Designing a minibinder against a DUF1580 protein

The target was a DUF1580 domain-containing protein from Planctomycetaceae.

Target sequence: MSTAENLLDGQLAHVATVALNRTGKKPSPATVWRWCKRGLRGGTIKLQAIYHSGYWQTTPEAFNAFLKAQTEAAKAGNSGDATDESLKAAGLLQ

Starting binder sequence: SNNEVTDEFVDGMVAEMADIAPEVSKDELKKIGLELKAKGLKQYDAFDEMEKKVEALAAKKRAAQ

This is the structural model for those sequences.
């Protein structure tokens, strides 16, 4: 399940913390802005997050949905951006 | 709050833009990022402006081959 509604019910944490815990790599602040604001693939894949007090915050469930969306796009041949690195760290791609 | 364009943020933007627009050298990207830092933009506006400038430069390079 992957919706913005889970942000209201889940425990929010800084995106960098959630990503580190899930993938073993801490994203740079600019990468977080790319994930949350611009999105990947021309904005078609965005991390669902809220911006509060100078930090983007998300839940583990929203981050997993973000990774799943990237994996589905990669299976369809829509690879690009820096996303493949995060998916490999999470074990979703080789 | 951590909304300032720092040198770390500039380097992160350079890395992200190098992936998006490989036609633009990292030196050119760094110059653009430092200009945005010098303007005093916050991260939200700086990231948008970085992307616009980089894409315009990449389009010029593609046209010139």
């Amino acid at each position: 399940m992957s919706t913005a509604e889970n942000l209201l019910d889940g425990q929010l944490a800084h995106v960098a913390t959630v990503a580190l815990n899930r993938t073993g790599k801490k994203p740079s602040p600019a990468t977080v802005w790319r994930w949350c604001k611009r999105g990947l693939r021309g904005g078609t894949i965005k991390l669902q997050a809220i911006y509060h007090s100078g930090y983007w915050q998300t839940t583990p469930e929203a981050f997993n949905a973000f990774l799943k969306a990237q994996t589905e796009a990669a299976k369809a041949g829509n690879s690009g951006d820096a996303t493949d690195e995060s998916l490999k760290a999470a074990g979703l791609l080789q | 709050s951590n909304n300032e364009v720092t040198d770390e943020f500039v380097d992160g933007m350079v890395a992200e833009m190098a992936d998006i627009a490989p036609e633009v050298s990292k030196d050119e990207l760094k110059k653009i990022g430092l200009e945005l830092k010098a303007k005093g933009l916050k991260q939200y506006d700086a990231f948008d402006e970085m992307e616009k400038k980089v894409e315009a430069l990449a389009a010029k390079k593609r046209a010139a081959q």

All structures and binding effects described here were predicted by computation, and none was measured.

The first trial combined G12H, Y44Q and E51D. The binder's Gly12, in helix 1, grazed target Ser28 and Ala30. In helix 3, its Tyr44 lay against target Trp33 and Lys37, and its Glu51 formed a salt bridge with target Arg38. For this variant, predicted binding deteriorated, so the starting design remained the incumbent, the best design so far. No reliable pose emerged to show which change was responsible.

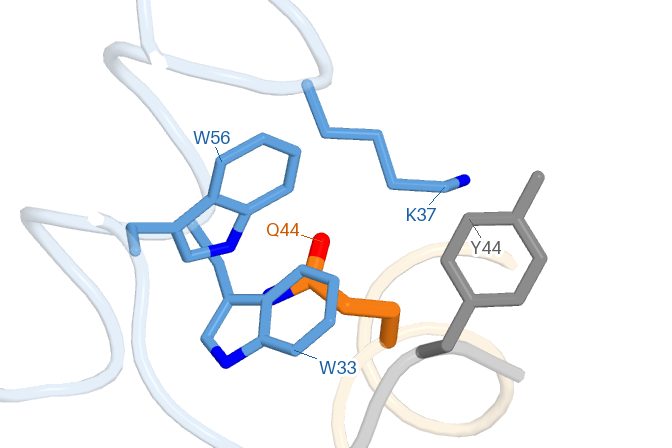
Y44Q overlaid on the incumbent's pose, with the old side chain gray, the new one orange, and target Trp33, Lys37 and Trp56 blue. These views use one predicted model apiece and draw its polar contacts as dashes; a bond that most other predictions lack is treated as absent in the text.

The second trial joined G12H and Y44Q with L36V, at a helix 2 leucine that had no consistent contact with the target. Predicted binding went down, and the binder's placement was uncertain. Trading a broad aromatic ring for glutamine may have cost packing that the rest of this sequence could not make up.

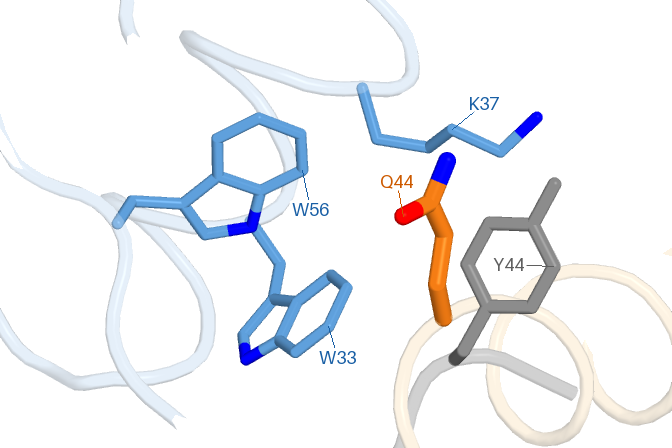
Y44Q beside target Trp33, Lys37 and Trp56.

Next came N2Y and D19N. The binder's loop residue Asn2 brushed target Gly54 and Tyr55, while its Asp19, in helix 1, paired with target Arg34 near the like charge of target Asp81. Once these changes were in the sequence, expected affinity was lower. There was no dependable pose, but neutralizing Asp19 may have sacrificed more attraction than it relieved repulsion.

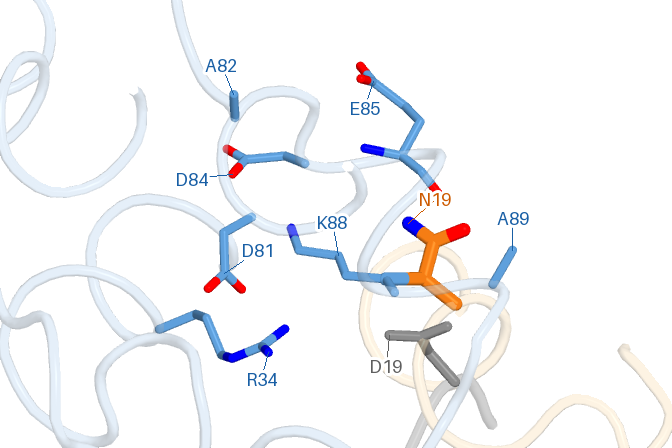
D19N with target residues including Arg34 and Asp81.

The fourth trial made I20S and Y44W. The binder's Ile20, in helix 1, rested against target Arg34 and Arg38, and its Tyr44 against target Trp33 and Lys37. With this pair, the binder was predicted to hold the target less firmly. Its position was unresolved, though a small polar serine would plausibly cover the arginines' hydrocarbon stems poorly.

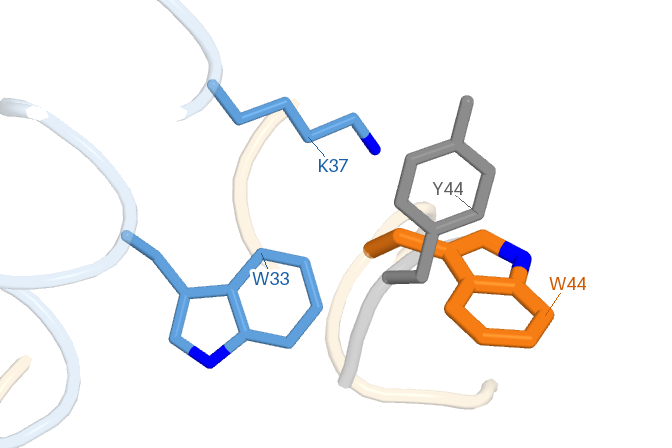
Y44W beside target Trp33 and Lys37.

Y44H and D48S altered two helix 3 neighbors of target Lys37: the binder's Tyr44 leaned on it, and its Asp48 made a salt bridge to it. Their computed effect, relative to the incumbent, was to reduce binding. No trustworthy contacts were available, but a smaller ring and a missing negative charge could both have weakened the hold on that lysine.

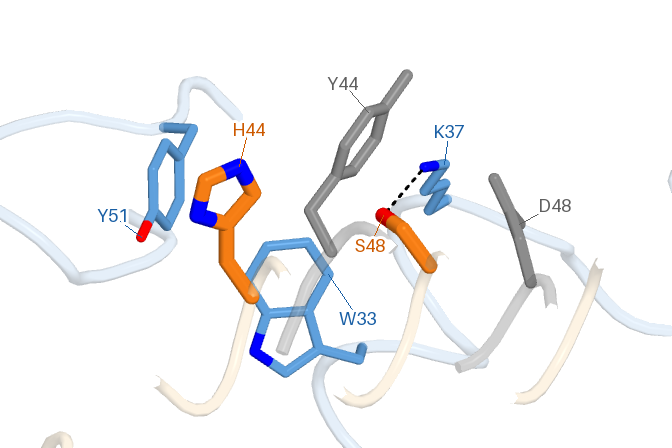
Y44H and D48S near target Trp33, Lys37 and Tyr51.

The sixth trial put E8T and I20L into helix 1, where the binder's Glu8 skimmed target Pro29 and its Ile20 met target Arg34 and Arg38. The modeling suggested that the pair loosened binding, and it left the pose in doubt. Leucine is about as hydrophobic as isoleucine, so its different branching, or threonine's poorer fit to a helix, may have mattered.

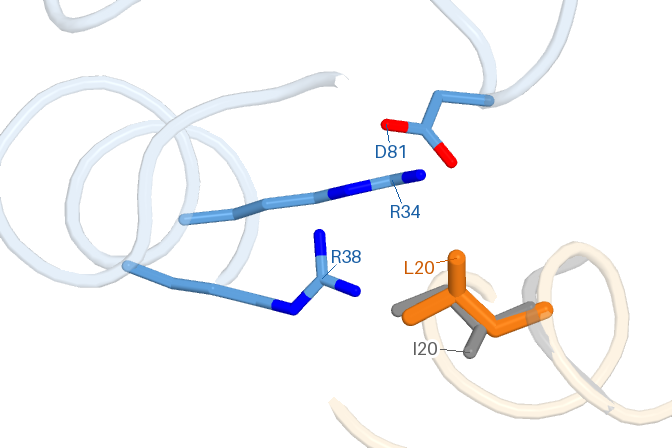
I20L overlaid on the incumbent's pose, with target Arg34, Arg38 and Asp81.

I20V, F47Y and E51A followed. The binder's Ile20 and Glu51 both touched target Arg38, and its Phe47, in helix 3, sat against target Trp33 and Arg34. For this variant, modeled binding worsened, with no settled pose. Alanine could not keep the salt bridge and valine offered less surface, so Arg38 may have been left poorly engaged.

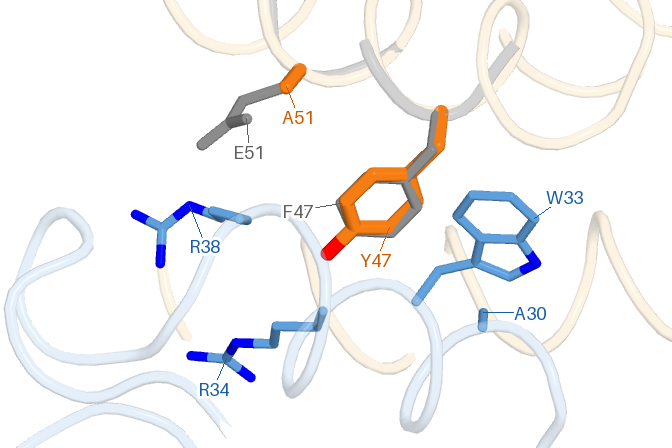
F47Y and E51A overlaid on the incumbent's pose, with target Ala30, Trp33, Arg34 and Arg38.

The eighth trial combined F9I, G12H and E51D. The binder's Phe9, in helix 1, covered target Pro29, Ala30 and Trp33, its Gly12 grazed target Ser28 and Ala30, and its Glu51 paired with target Arg38. Predicted binding went up sharply, and all three changes entered the new incumbent.

Ile9 now touched only target Pro29, His12 rested on target Ser28, and Asp51 kept the salt bridge while also meeting target Trp33. The pose shifted, bringing the binder's Gln43 and Tyr44 onto target Pro29, and Tyr44 onto target Tyr51 too. Gln43 lost a hydrogen bond to target Trp33, and the binder's Phe47 left target Arg34. The smaller side chain at position 9 may have let helix 3 settle differently, although no change was tested alone.

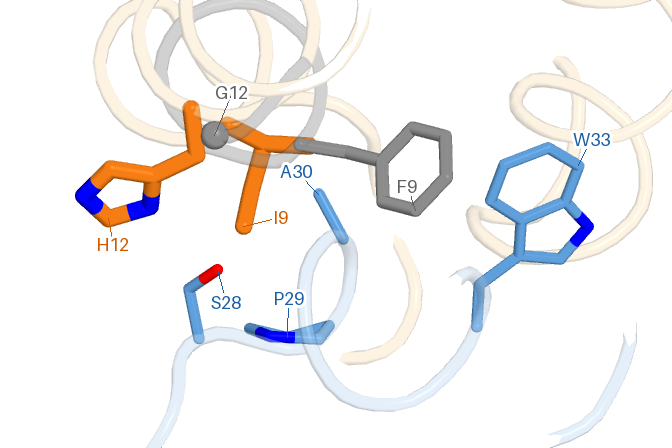
F9I and G12H beside target Ser28, Pro29, Ala30 and Trp33.

Q43S and F47Y were tried on this incumbent, whose Gln43 touched target Pro29 and whose Phe47 now lay across target Pro29, Ala30 and Trp33. Once both were in place, expected affinity was far lower, and no convincing pose remained. Tyrosine's hydroxyl may have suited that largely nonpolar patch badly, while serine may have been too short to reach the proline.

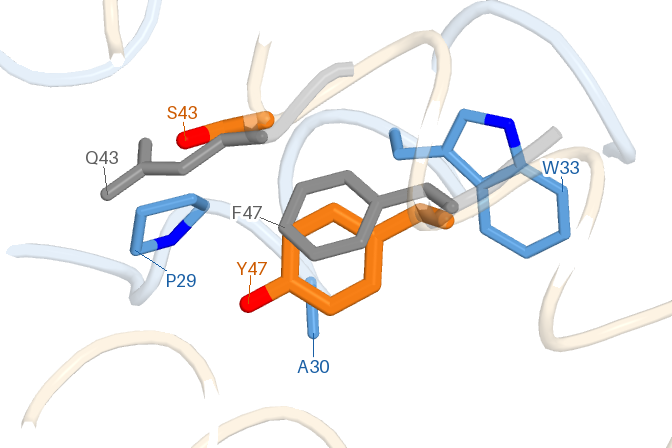
F47Y and Q43S near target Pro29, Ala30 and Trp33.

The tenth trial made Y44V and D48W. The binder's Tyr44 contacted target Pro29, Trp33, Tyr51 and Trp56, while its Asp48 hydrogen-bonded to target Trp33 and paired with target Lys37. With these changes, the binder was predicted to hold on much less firmly. Its placement was unclear, but tryptophan could not replace the charge, and short, branched valine probably lacked reach.

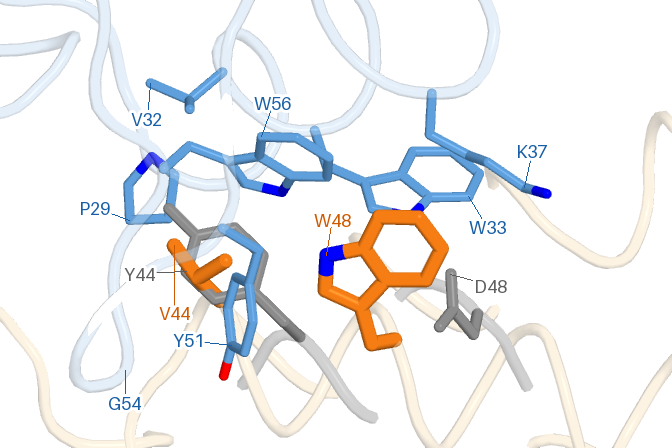
Y44V and D48W among target residues including Trp33, Lys37, Tyr51 and Trp56.

Then came E16M and D48E. The binder's Glu16, in helix 1, touched target Ala30, hydrogen-bonded to target Thr31 and formed a salt bridge with target Arg34; its Asp48 held target Trp33 and Lys37. The computed effect was a large reduction in binding, without a reliable pose. Methionine presumably gave up Glu16's polar interactions, and the longer acid at position 48 may have fitted poorly.

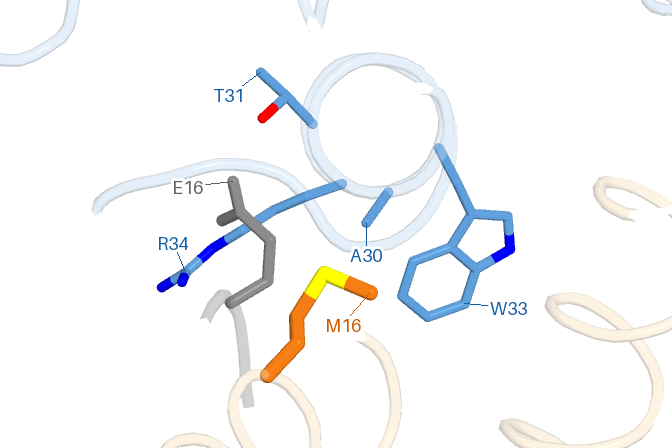
E16M beside target Ala30, Thr31, Trp33 and Arg34.

The twelfth trial combined E16S, Q43H and Y44F. The binder's Glu16 engaged target Thr31 and Arg34, and its Gln43 and Tyr44 shared target Pro29. The modeling suggested much looser binding and could not place the binder with confidence. Losing the acid at position 16 was again a plausible cause, though inseparable from the other changes.

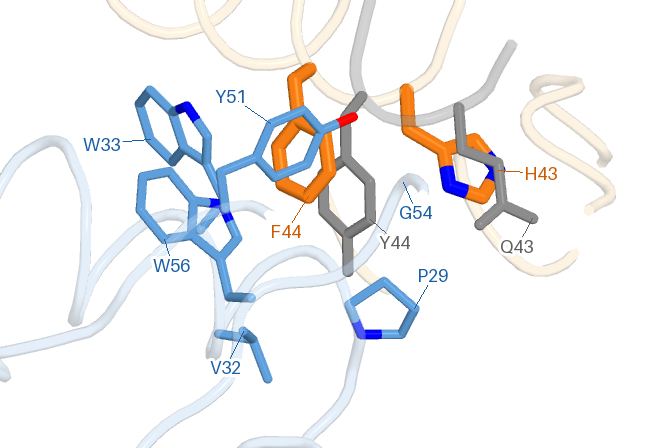
Y44F and Q43H with target residues including Pro29, Trp33, Tyr51 and Trp56.

E16T, Y44W and E55G replaced that same glutamate, the binder tyrosine lying among the target's aromatic rings, and the binder's Glu55, a helix 3 residue without lasting target contact. For this variant, predicted binding deteriorated greatly. With no clear pose, the possible causes included a lost salt bridge, an oversized ring and a helix destabilized by glycine.

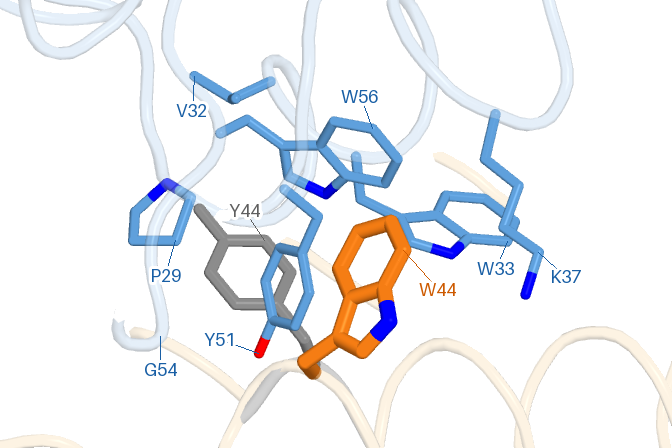
Y44W overlaid on the incumbent's pose, with target residues including Pro29, Trp33, Tyr51 and Trp56.

The fourteenth trial made H12V, Q43R and D48Y. The binder's His12 touched target Ser28, its Gln43 target Pro29, and its Asp48 target Trp33 and Lys37. Predicted binding went down steeply, and the pose was uncertain. Removing an acid while adding an arginine probably suited this positively charged stretch of the target poorly.

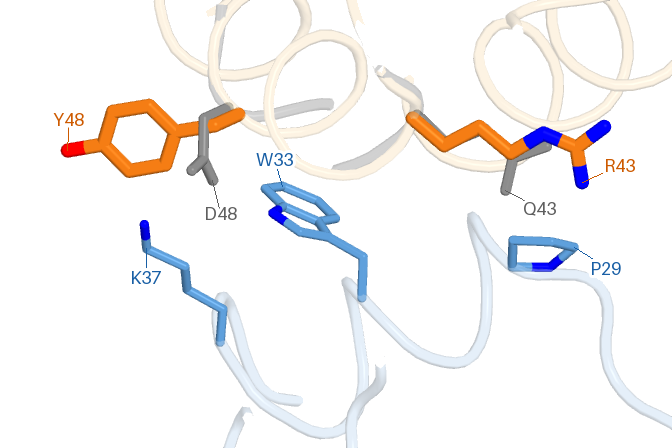
D48Y and Q43R overlaid on the incumbent's pose, with target Pro29, Trp33 and Lys37.

L36V and Y44Q came next. The binder's Leu36 had no regular target partner, while its Tyr44 lay against target Pro29, Trp33, Tyr51 and Trp56. Once these changes were in the sequence, expected affinity was far higher, and the variant became the incumbent.

Val36 likewise made no lasting contact. Gln44 rested against target Tyr51 and Trp56 and gained a hydrogen bond to Trp56. That well-placed amide may have been worth more than the ring's broader packing, although Val36 could have helped through the binder's fold. Both changes had appeared in the unsuccessful second trial, which lacked F9I and E51D, so their value apparently depended on the surrounding sequence.

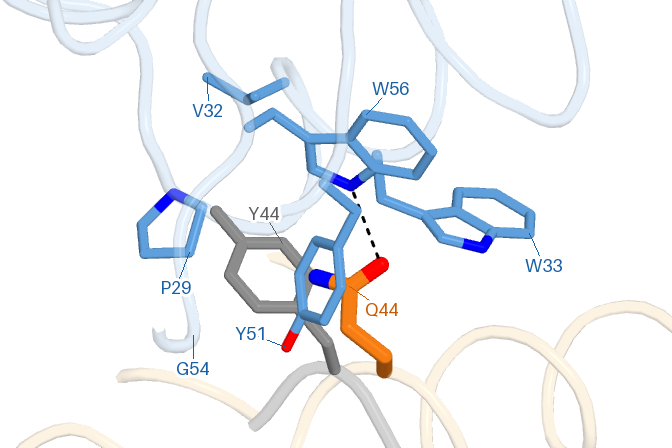
Y44Q among target residues including Pro29, Trp33, Tyr51 and Trp56.

The sixteenth trial made H12G and Q44Y, restoring two starting residues. The binder's His12 had rested on target Ser28, and its Gln44 on target Tyr51 and Trp56. The modeled complex suggested that binding loosened greatly, so the incumbent stayed.

Gly12 only brushed target Ala30, while Tyr44 spread over target Pro29, Val32, Trp33, Tyr51, Tyr55 and Trp56 without the hydrogen bond to Trp56. The binder's Asn3 and Asp45 gained hydrogen bonds to the target's Gly54 backbone and Tyr51, respectively. Its Asn2 lost one to target Tyr55, and its Glu16 and Asp48 lost packing against target Thr31 and Lys37. These mixed gains and losses did not readily explain so large a drop.

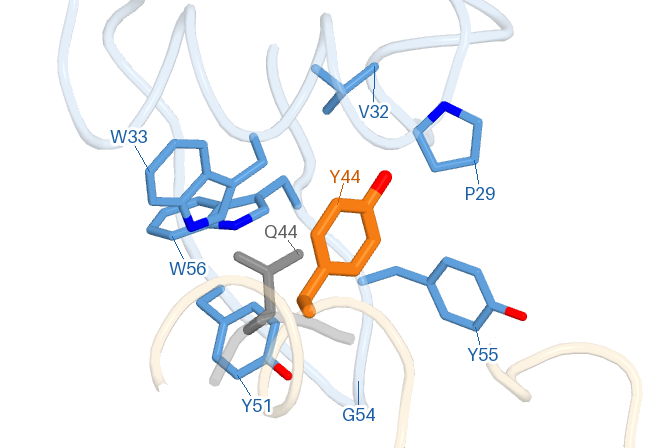
Q44Y among target residues including Trp33, Tyr51, Tyr55 and Trp56.

The best design overall carried F9I, G12H, L36V, Y44Q and E51D, and was predicted to bind far better than the start, with a confidently modeled interface.

Final binder sequence: SNNEVTDEIVDHMVAEMADIAPEVSKDELKKIGLEVKAKGLKQQDAFDEMDKKVEALAAKKRAAQ

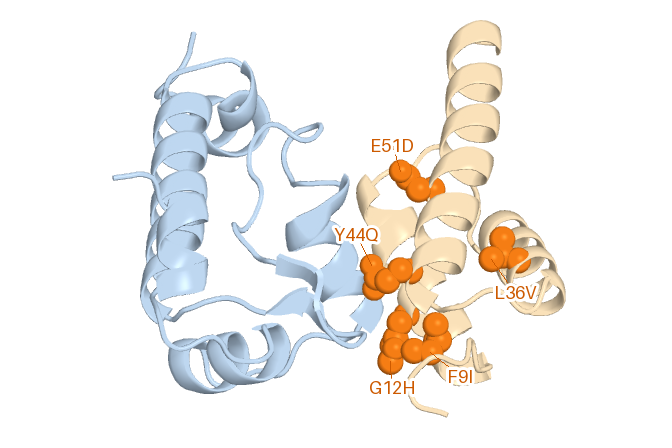
The final complex, with the target pale blue, the binder pale orange, and side chains that differ from the start as orange spheres.

The predictions favored a binder that met the target's basic helix with acids: Glu16 and Asp19 for target Arg34, Asp48 for target Lys37, and Asp51 for target Arg38. They also favored nonpolar packing alongside those charges, with the binder's Phe47 over target Pro29, Ala30 and Trp33, its Met17 on Trp33, and its Ile20 along the arginines. The preferred combination further placed an aliphatic Ile9 on target Pro29, His12 on target Ser28, and the hydrogen-bonding amides of Gln44 and Asn2 at target Trp56 and Tyr55, respectively.

The predictions disfavored variants that removed those acids, replaced Ile20 or added a hydroxyl to Phe47, and wider contact from a ring at binder position 44 did not ensure better modeled binding. Because every trial bundled changes, these preferences applied to combinations, and a change rejected in one sequence could be worth retrying once the pose had shifted.